Substitutions in a minibinder against an XdhC family protein

The target was an XdhC family protein from Sulfuriflexus mobilis.

Target sequence: MLIIGAGELARRVAQLALMLDYAVTLCDPRPEYVNGWEVEGTVQVSTAPETFLPAFAPDPQTVVLALAHAPQLEDAALAAALQTKAFYIGALGSQKNQQARLQRLQRMGLSPQQRARLHGPVGLDIGSRTPAEIAIAITAALIAARNTAAQTLPQTARQHG

Starting binder sequence: SIRKAIRYYGRRKKKLLRKIREVRRSGFSEAEKRRRIAHLTRQYNTAKRVHAFLKEEDRKARQ

This is the structural model for those sequences.
Amino acid sequence: MLIIGAGELARRVAQLALMLDYAVTLCDPRPEYVNGWEVEGTVQVSTAPETFLPAFAPDPQTVVLALAHAPQLEDAALAAALQTKAFYIGALGSQKNQQARLQRLQRMGLSPQQRARLHGPVGLDIGSRTPAEIAIAITAALIAARNTAAQTLPQTARQHG
Amino acid sequence: SIRKAIRYYGRRKKKLLRKIREVRRSGFSEAEKRRRIAHLTRQYNTAKRVHAFLKEEDRKARQ
């Protein structure tokens, strides 16, 4: 799992992902955010996510989560991730934020098929409000997506119908 | 912390090589071995690229 953006939500997602036996890497270009990251068992790097992501080379077992809520940190990395075979690519934000992001990704040249791979708002729509509840909703969505892929059913970006 | 990440990916490369050897010595069919080794090799190549990237970033930070 590659997480873009350090923060309270990212910390909770990382903790749950470790329980699910993910190898977790945090990438945040802001050194002060990486220096404050204290999740035992994870790897953290302070570098530009769009530069790191090609070297990371996501494969069909890779999850990429953009949790910074910062388009200038995430858009180029999400665009790169959507061109890989990553299993699951998700981004934090409201439905309105997701619509705006999809338009920016379109202007960056991503096809409708590539943009459709983006799960946003990331996580199951279960009324989650706290960082811990949102992290549960995100990890539950990952489990659901894995089970859907095992059944060979199409994955959908409709987190809210 | 970049040095912790360098050590992690260095160890992961070695772990993946061990897993490839274990599959080669297993009782799986040759077709199953090829499939499993191809998957592990992709993971190994990713770890190798990330390890090299992090080593280069550490070198730049020391200039």

However plausible they seem, all structures and binding effects described here were computed, not measured.

Round 1. Y9N+V50A+F53V+E57Q reduced predicted binding relative to the starting design, which remained the parent sequence. Binder Tyr9 had hydrogen-bonded to target Thr25, while binder Val50 and Phe53 together covered target Thr47, Thr51, Phe52, Ala55 and Phe56. The variant could not be placed reliably on the target. Smaller side chains probably left this largely nonpolar patch underfilled, although no single substitution could be blamed.

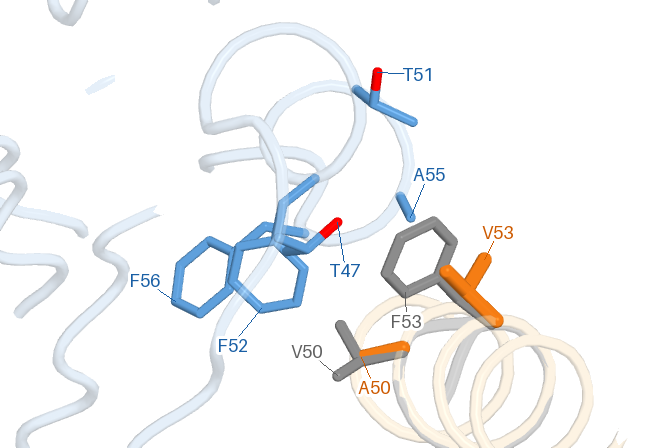
F53V and V50A overlaid on the parent pose, with old side chains in gray, new ones in orange, and target Thr47, Thr51, Phe52, Ala55 and Phe56 in blue. Here and below, any dashes link polar atoms that lie close in one sampled model; the discussion ignores those that don't recur across predictions.

Round 2. With S1T+L54A+E57F, predicted binding was reduced. Binder Leu54 had rested against target Val45, whereas binder Ser1 and Glu57 only grazed the target. No dependable pose emerged. Shortening leucine to alanine may have removed a useful hydrophobic contact, but the other substitutions could also have contributed.

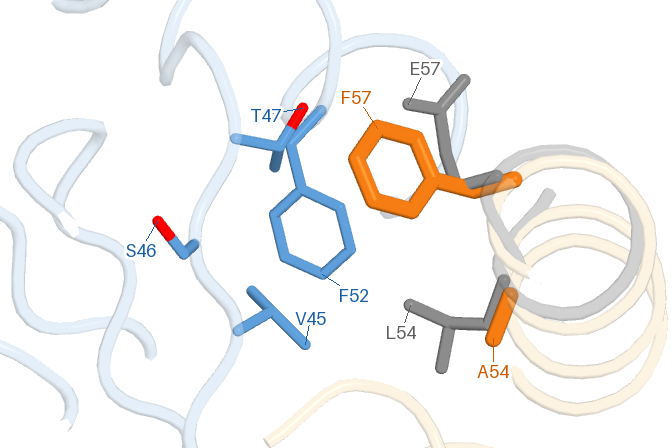
E57F and L54A overlaid on the parent pose, near target Val45, Ser46, Thr47 and Phe52.

Round 3. A5D alone reduced predicted binding. Ala5, in the binder's first helix, had lightly touched the target strand at Val43, Gln44 and Val45, and the variant's placement was uncertain. A carboxylate is costly to strip of water, so it plausibly suited this valine-lined spot less well than a methyl group.

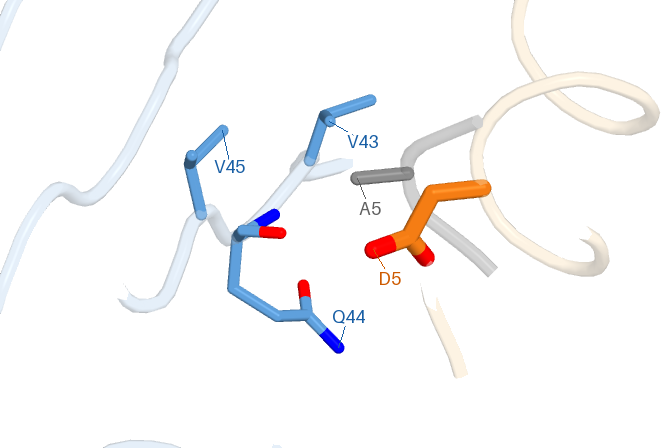
A5D beside target Val43, Gln44 and Val45.

Round 4. T46R improved predicted binding, and the variant became the parent sequence. Thr46, in the binder's second helix, had only skimmed target Ala55, Phe56 and Ala57. Arginine lay against target Phe56, hydrogen-bonded to its backbone and to target Thr62, and formed a salt bridge with target Asp59. Its length and charged tip apparently let it reach partners that threonine could not. Elsewhere, binder Tyr9 gained contact with target Val43, and binder Arg49 hydrogen-bonded to the backbone of target Ala55.

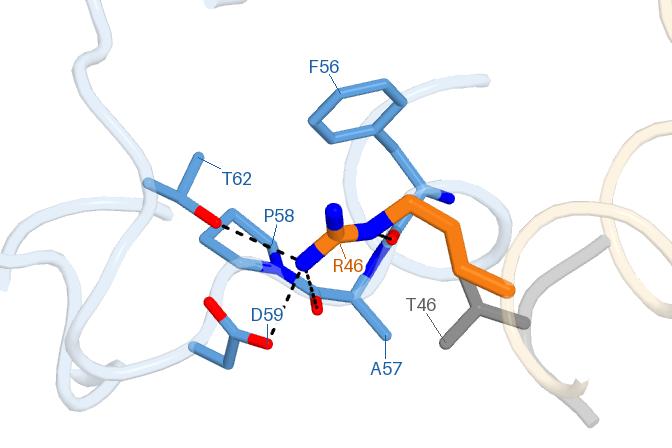
T46R with target Phe56, Ala57, Pro58, Asp59 and Thr62.

Round 5. After S1T+K4T+R12I, predicted binding was reduced. Binder position 1 still brushed target Gln44, and position 4 still had no steady partner. Binder Ile12 lacked the arginine's faint contact with target Ala23, and the bond from binder Arg49 to target Ala55 disappeared. These losses may have mattered, as may the poorer helix-forming tendency of threonine and isoleucine, but the cause was unresolved.

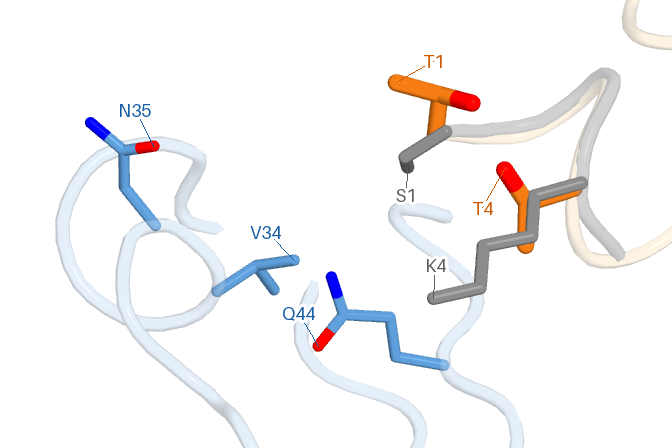
S1T and K4T with target Val34, Asn35 and Gln44.

Round 6. S1V+V50M+F53A greatly reduced predicted binding. Binder Val50 had fitted against target Phe52 and Phe56, with binder Phe53 covering the adjoining surface. The variant had no trustworthy pose. Alanine removed a broad aromatic face, and the longer, more flexible methionine may have fitted poorly in place of valine, though their effects were not separated.

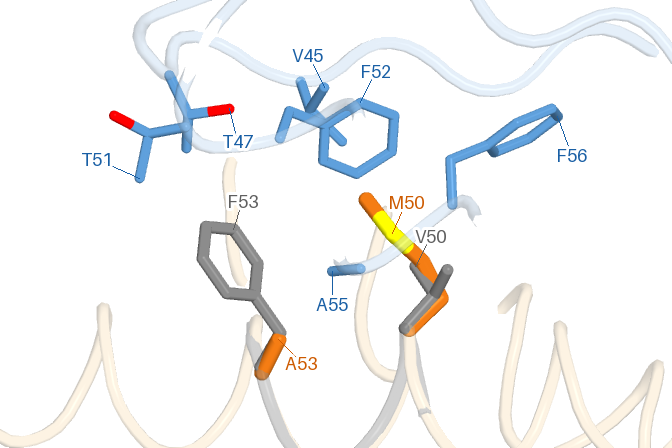
F53A and V50M overlaid on the parent pose, near target Thr47, Thr51, Phe52, Ala55 and Phe56.

Round 7. Y8K+Y9F+H39F+R49K improved predicted binding and was carried forward. Binder Lys8 kept the tyrosine's contact with target Val43 and added a hydrogen bond to target Gln44. Binder Phe9, lacking a hydroxyl, lost the bond to target Thr25 but lay against both Thr25 and Val43. Binder Phe39 met target Asp21 and Tyr22, whereas histidine had bonded to target Gln61, and binder Lys49 gave up the bond to target Ala55. The pose shifted: binder Phe53 left target Thr51, while binder Arg12 settled against target Ala23 and hydrogen-bonded to target Thr25 and the Val24 backbone. Fuller engagement of the target's strands may have explained the gain, which belonged to the substitutions as a set.

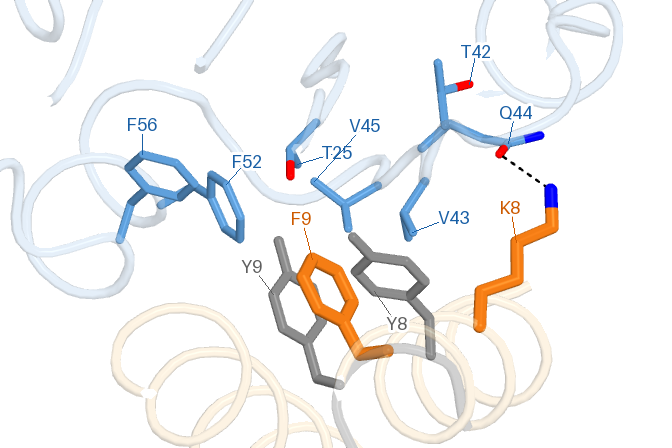
Y9F and Y8K with target Thr25, Val43, Gln44 and neighbouring residues.

Round 8. A5M sharply reduced predicted binding. Binder Ala5 had made only glancing contact with target Val43, Gln44 and Val45, and with methionine the complex could not be modelled with confidence. Together with the aspartate result, this suggested that the position had room for only a small side chain.

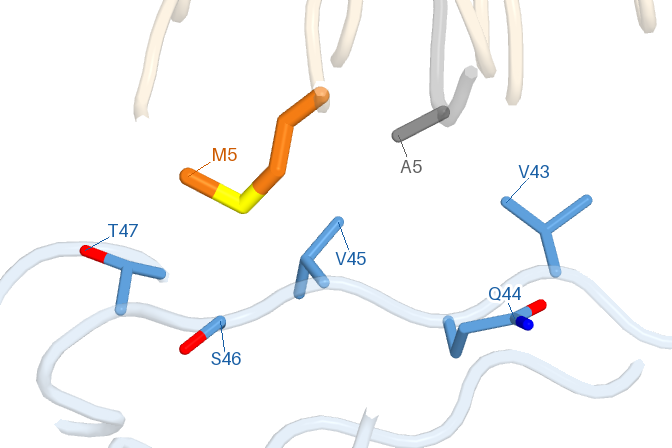
A5M alongside target residues Val43 through Thr47.

Round 9. Under F39H, predicted binding was greatly reduced. Binder Phe39 had leaned on target Asp21 and Tyr22, but histidine scarcely reached Asp21. Binder Arg42 exchanged its salt bridge to target Asp59 for a hydrogen bond to target Gln61, and binder Gln43 lost its contact with target Tyr22 and its bond to the Ala23 backbone. This single reversal supported phenylalanine in this background, perhaps because the larger, less polar ring held its neighbours in place.

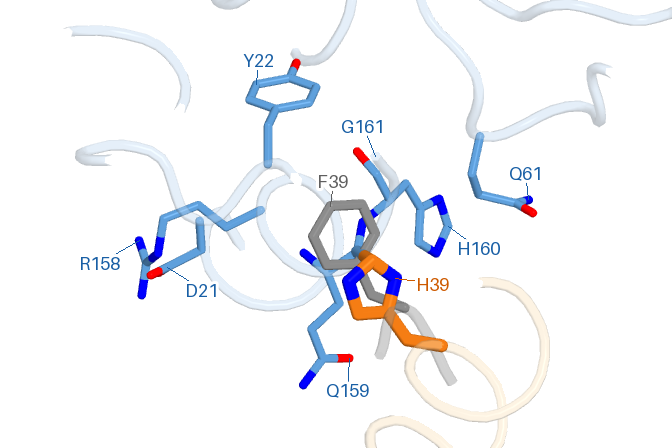
F39H with target Asp21, Tyr22, Gln61 and Arg158 through Gly161.

Round 10. K4R+R42T+Q43E improved predicted binding, giving the next parent sequence. Binder Thr42 retained contact with target Gln61 but gave up the arginine's salt bridge to target Asp59. Binder Gln43 had bonded to the backbone of target Asp21 and Ala23; glutamate stayed against Ala23 and bonded to Gln61 instead. Binder Phe39 left target Asp21 and Tyr22, and its backbone also bonded to Gln61. Binder Arg46 gained a hydrogen bond to the backbone of target Ala57, while binder Arg4 just reached target Gln44. The benefit plausibly came from regrouping around target Gln61, whose amide can both donate and accept hydrogen bonds, but no substitution was tested alone.

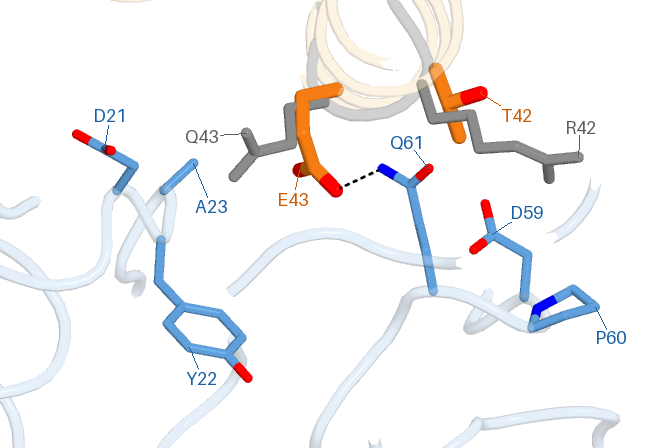
Q43E and R42T with target Asp21, Tyr22, Ala23, Asp59 and Gln61.

Round 11. R4H+E43F+F53T left predicted binding much reduced. Binder Glu43 had bonded to target Gln61, and binder Phe53 had covered target Thr47, Phe52 and Ala55. No reliable arrangement was found for the variant. A phenylalanine side chain could not supply that hydrogen bond, and threonine offered little nonpolar surface, so either change might have been costly.

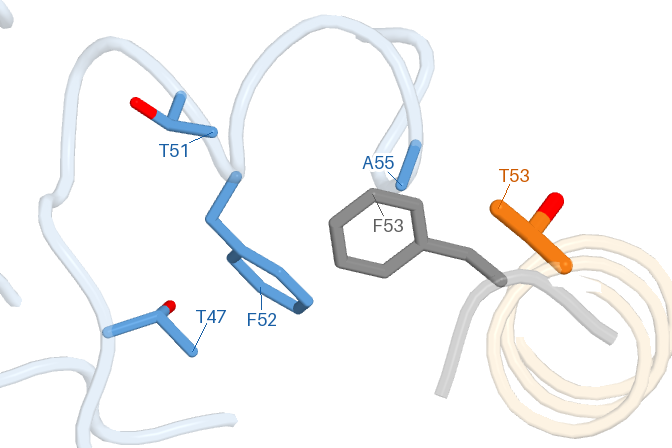
F53T with target Thr47, Thr51, Phe52 and Ala55.

Round 12. A5M, now made in the round 10 parent sequence, strongly reduced predicted binding. Where alanine had made light contact, binder Met5 pressed against target Gln44, Val45 and Ser46, and binder Lys8 added packing with Gln44. However, binder Phe39 and Glu43 lost their hydrogen bonds to target Gln61, and binder Thr42 lost its contact there. Extra bulk on the first helix seemed to lever the second away from its partner.

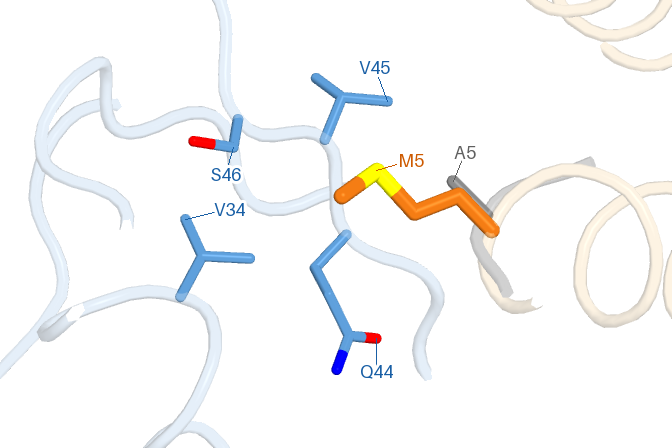
A5M with target Val34, Gln44, Val45 and Ser46.

Round 13. For R36S+F39S+F53Y, predicted binding was greatly reduced. Binder Arg36 had no lasting contact, but binder Phe39 had lain against target Gln61, and binder Phe53 against target Thr47, Phe52 and Ala55. The variant's position was uncertain. Losing the ring at 39 or bringing a hydroxyl to the mostly nonpolar contact at 53 could each have contributed.

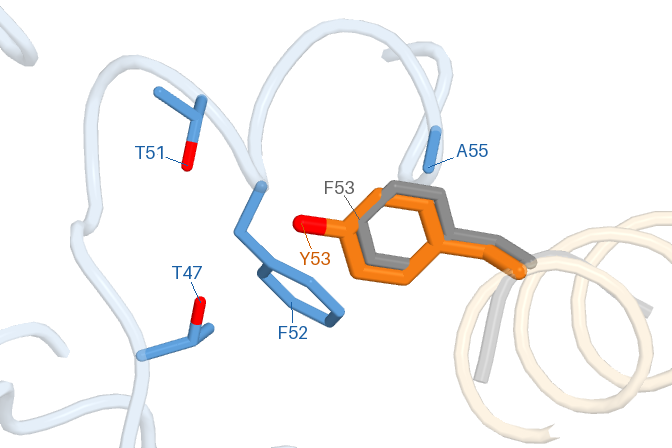
F53Y with target Thr47, Thr51, Phe52 and Ala55.

Round 14. A38L+V50D+F53L+L54I reduced predicted binding by a wide margin. Binder Val50, Phe53 and Leu54 had formed a hydrophobic face over target Val45, Phe52, Ala55 and Phe56, while binder Ala38 was marginal. No convincing pose remained. Aspartate facing the target's aromatic rings was a likely liability, although reshaping the neighbouring side chains may also have spoiled the fit.

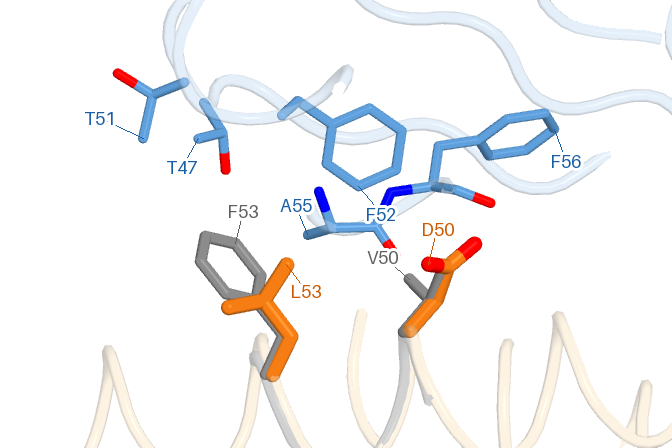
F53L and V50D overlaid on the parent pose, near target Thr47, Phe52, Ala55 and Phe56.

Round 15. With F9I+R12Q+E32Y+R46F, predicted binding was severely reduced. Binder Phe9 and Arg12 had engaged the target strands around Thr25 and Val43, and binder Arg46 had bonded to target Asp59, Thr62 and the nearby backbone; binder Glu32 had no regular partner. The variant could not be positioned with confidence. Phenylalanine could reproduce none of the polar bonds of Arg46, which probably accounted for part of the loss.

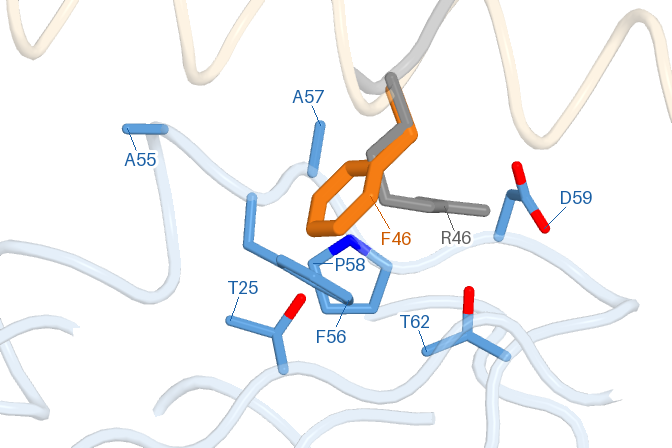
R46F overlaid on the parent pose, near target Phe56, Ala57, Asp59 and Thr62.

Round 16. R35E+R36L+E43I greatly reduced predicted binding. Binder Arg35 had only brushed target His160 and binder Arg36 had no steady contact, whereas binder Glu43 had bonded to target Gln61. Isoleucine could not make that side-chain bond. Without a dependable pose, this explanation could not be distinguished from an effect of replacing the arginines.

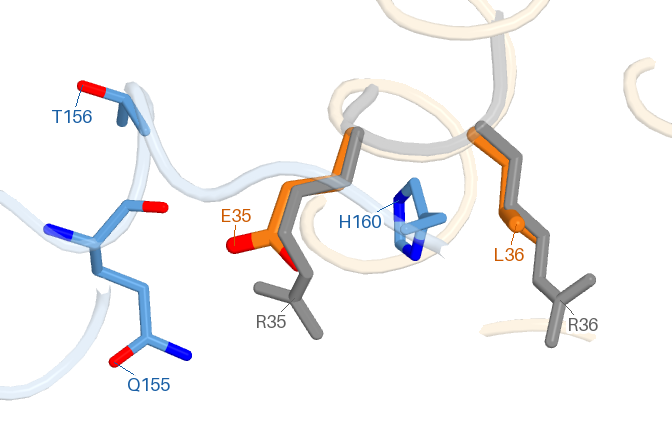
R35E and R36L with target Gln155, Thr156 and His160.

Round 17. K8Y sharply reduced predicted binding. Binder Lys8 had lain along target Val43 and hydrogen-bonded to target Gln44, and restoring tyrosine left no well-defined pose. Tyrosine had been accommodated in the starting design, so the preference for a slender, flexible hydrogen-bond donor may have depended on the shifted pose and the substitutions acquired since.

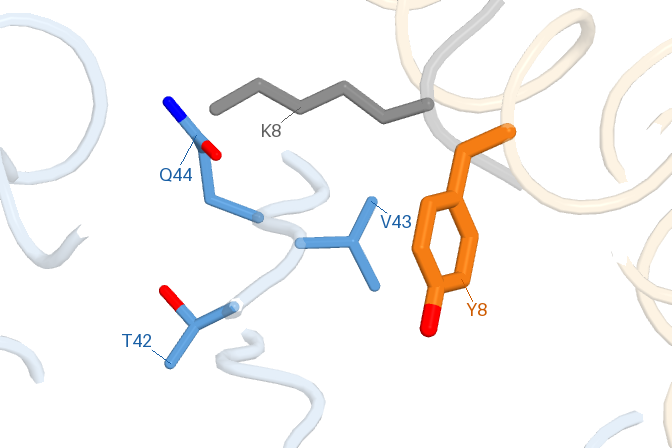
K8Y with target Thr42, Val43 and Gln44.

The best design was the parent sequence established in round 10. It carried K4R+Y8K+Y9F+H39F+R42T+Q43E+T46R+R49K, its interface was modelled with confidence, and its predicted binding was greatly improved over the start.

Final binder sequence: SIRRAIRKFGRRKKKLLRKIREVRRSGFSEAEKRRRIAFLTTEYNRAKKVHAFLKEEDRKARQ

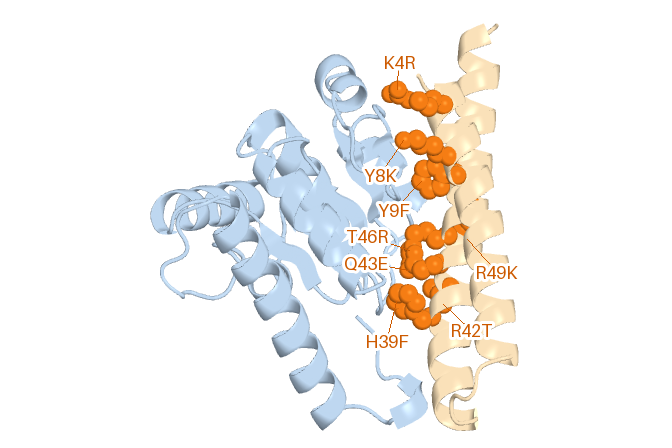
The whole final complex, with the target in pale blue, the binder in pale orange and the side chains that differ from the start as orange spheres.

On the binder's first helix, the predictions favored side chains that followed the target's strands: Lys8 at target Val43 and Gln44, Phe9 at target Thr25 and Val43, and Arg12 bonding to target Val24 and Thr25. Binder position 5 did best as a small alanine.

On the second helix, they favored Arg46, a long, positively charged side chain that reached target Asp59, Thr62 and the adjacent backbone. Aromatic Phe39, compact Thr42 and the hydrogen-bond acceptor Glu43 of the binder gathered around target Gln61. Hydrophobic Val50, Phe53 and Leu54 of the binder covered target Val45, Phe52, Ala55 and Phe56. Single substitutions supported binder Ala5, Lys8, Phe39 and Arg46; the other preferences rested on modelled contacts and combined changes.

The predictions disfavored charge or bulk at binder position 5 and, once the pose had shifted, a return to Tyr8 or His39. They also disfavored combinations that altered the hydrophobic face or put nonpolar residues at positions 43 or 46. Extra local packing did not help when it cost hydrogen bonds elsewhere in the interface.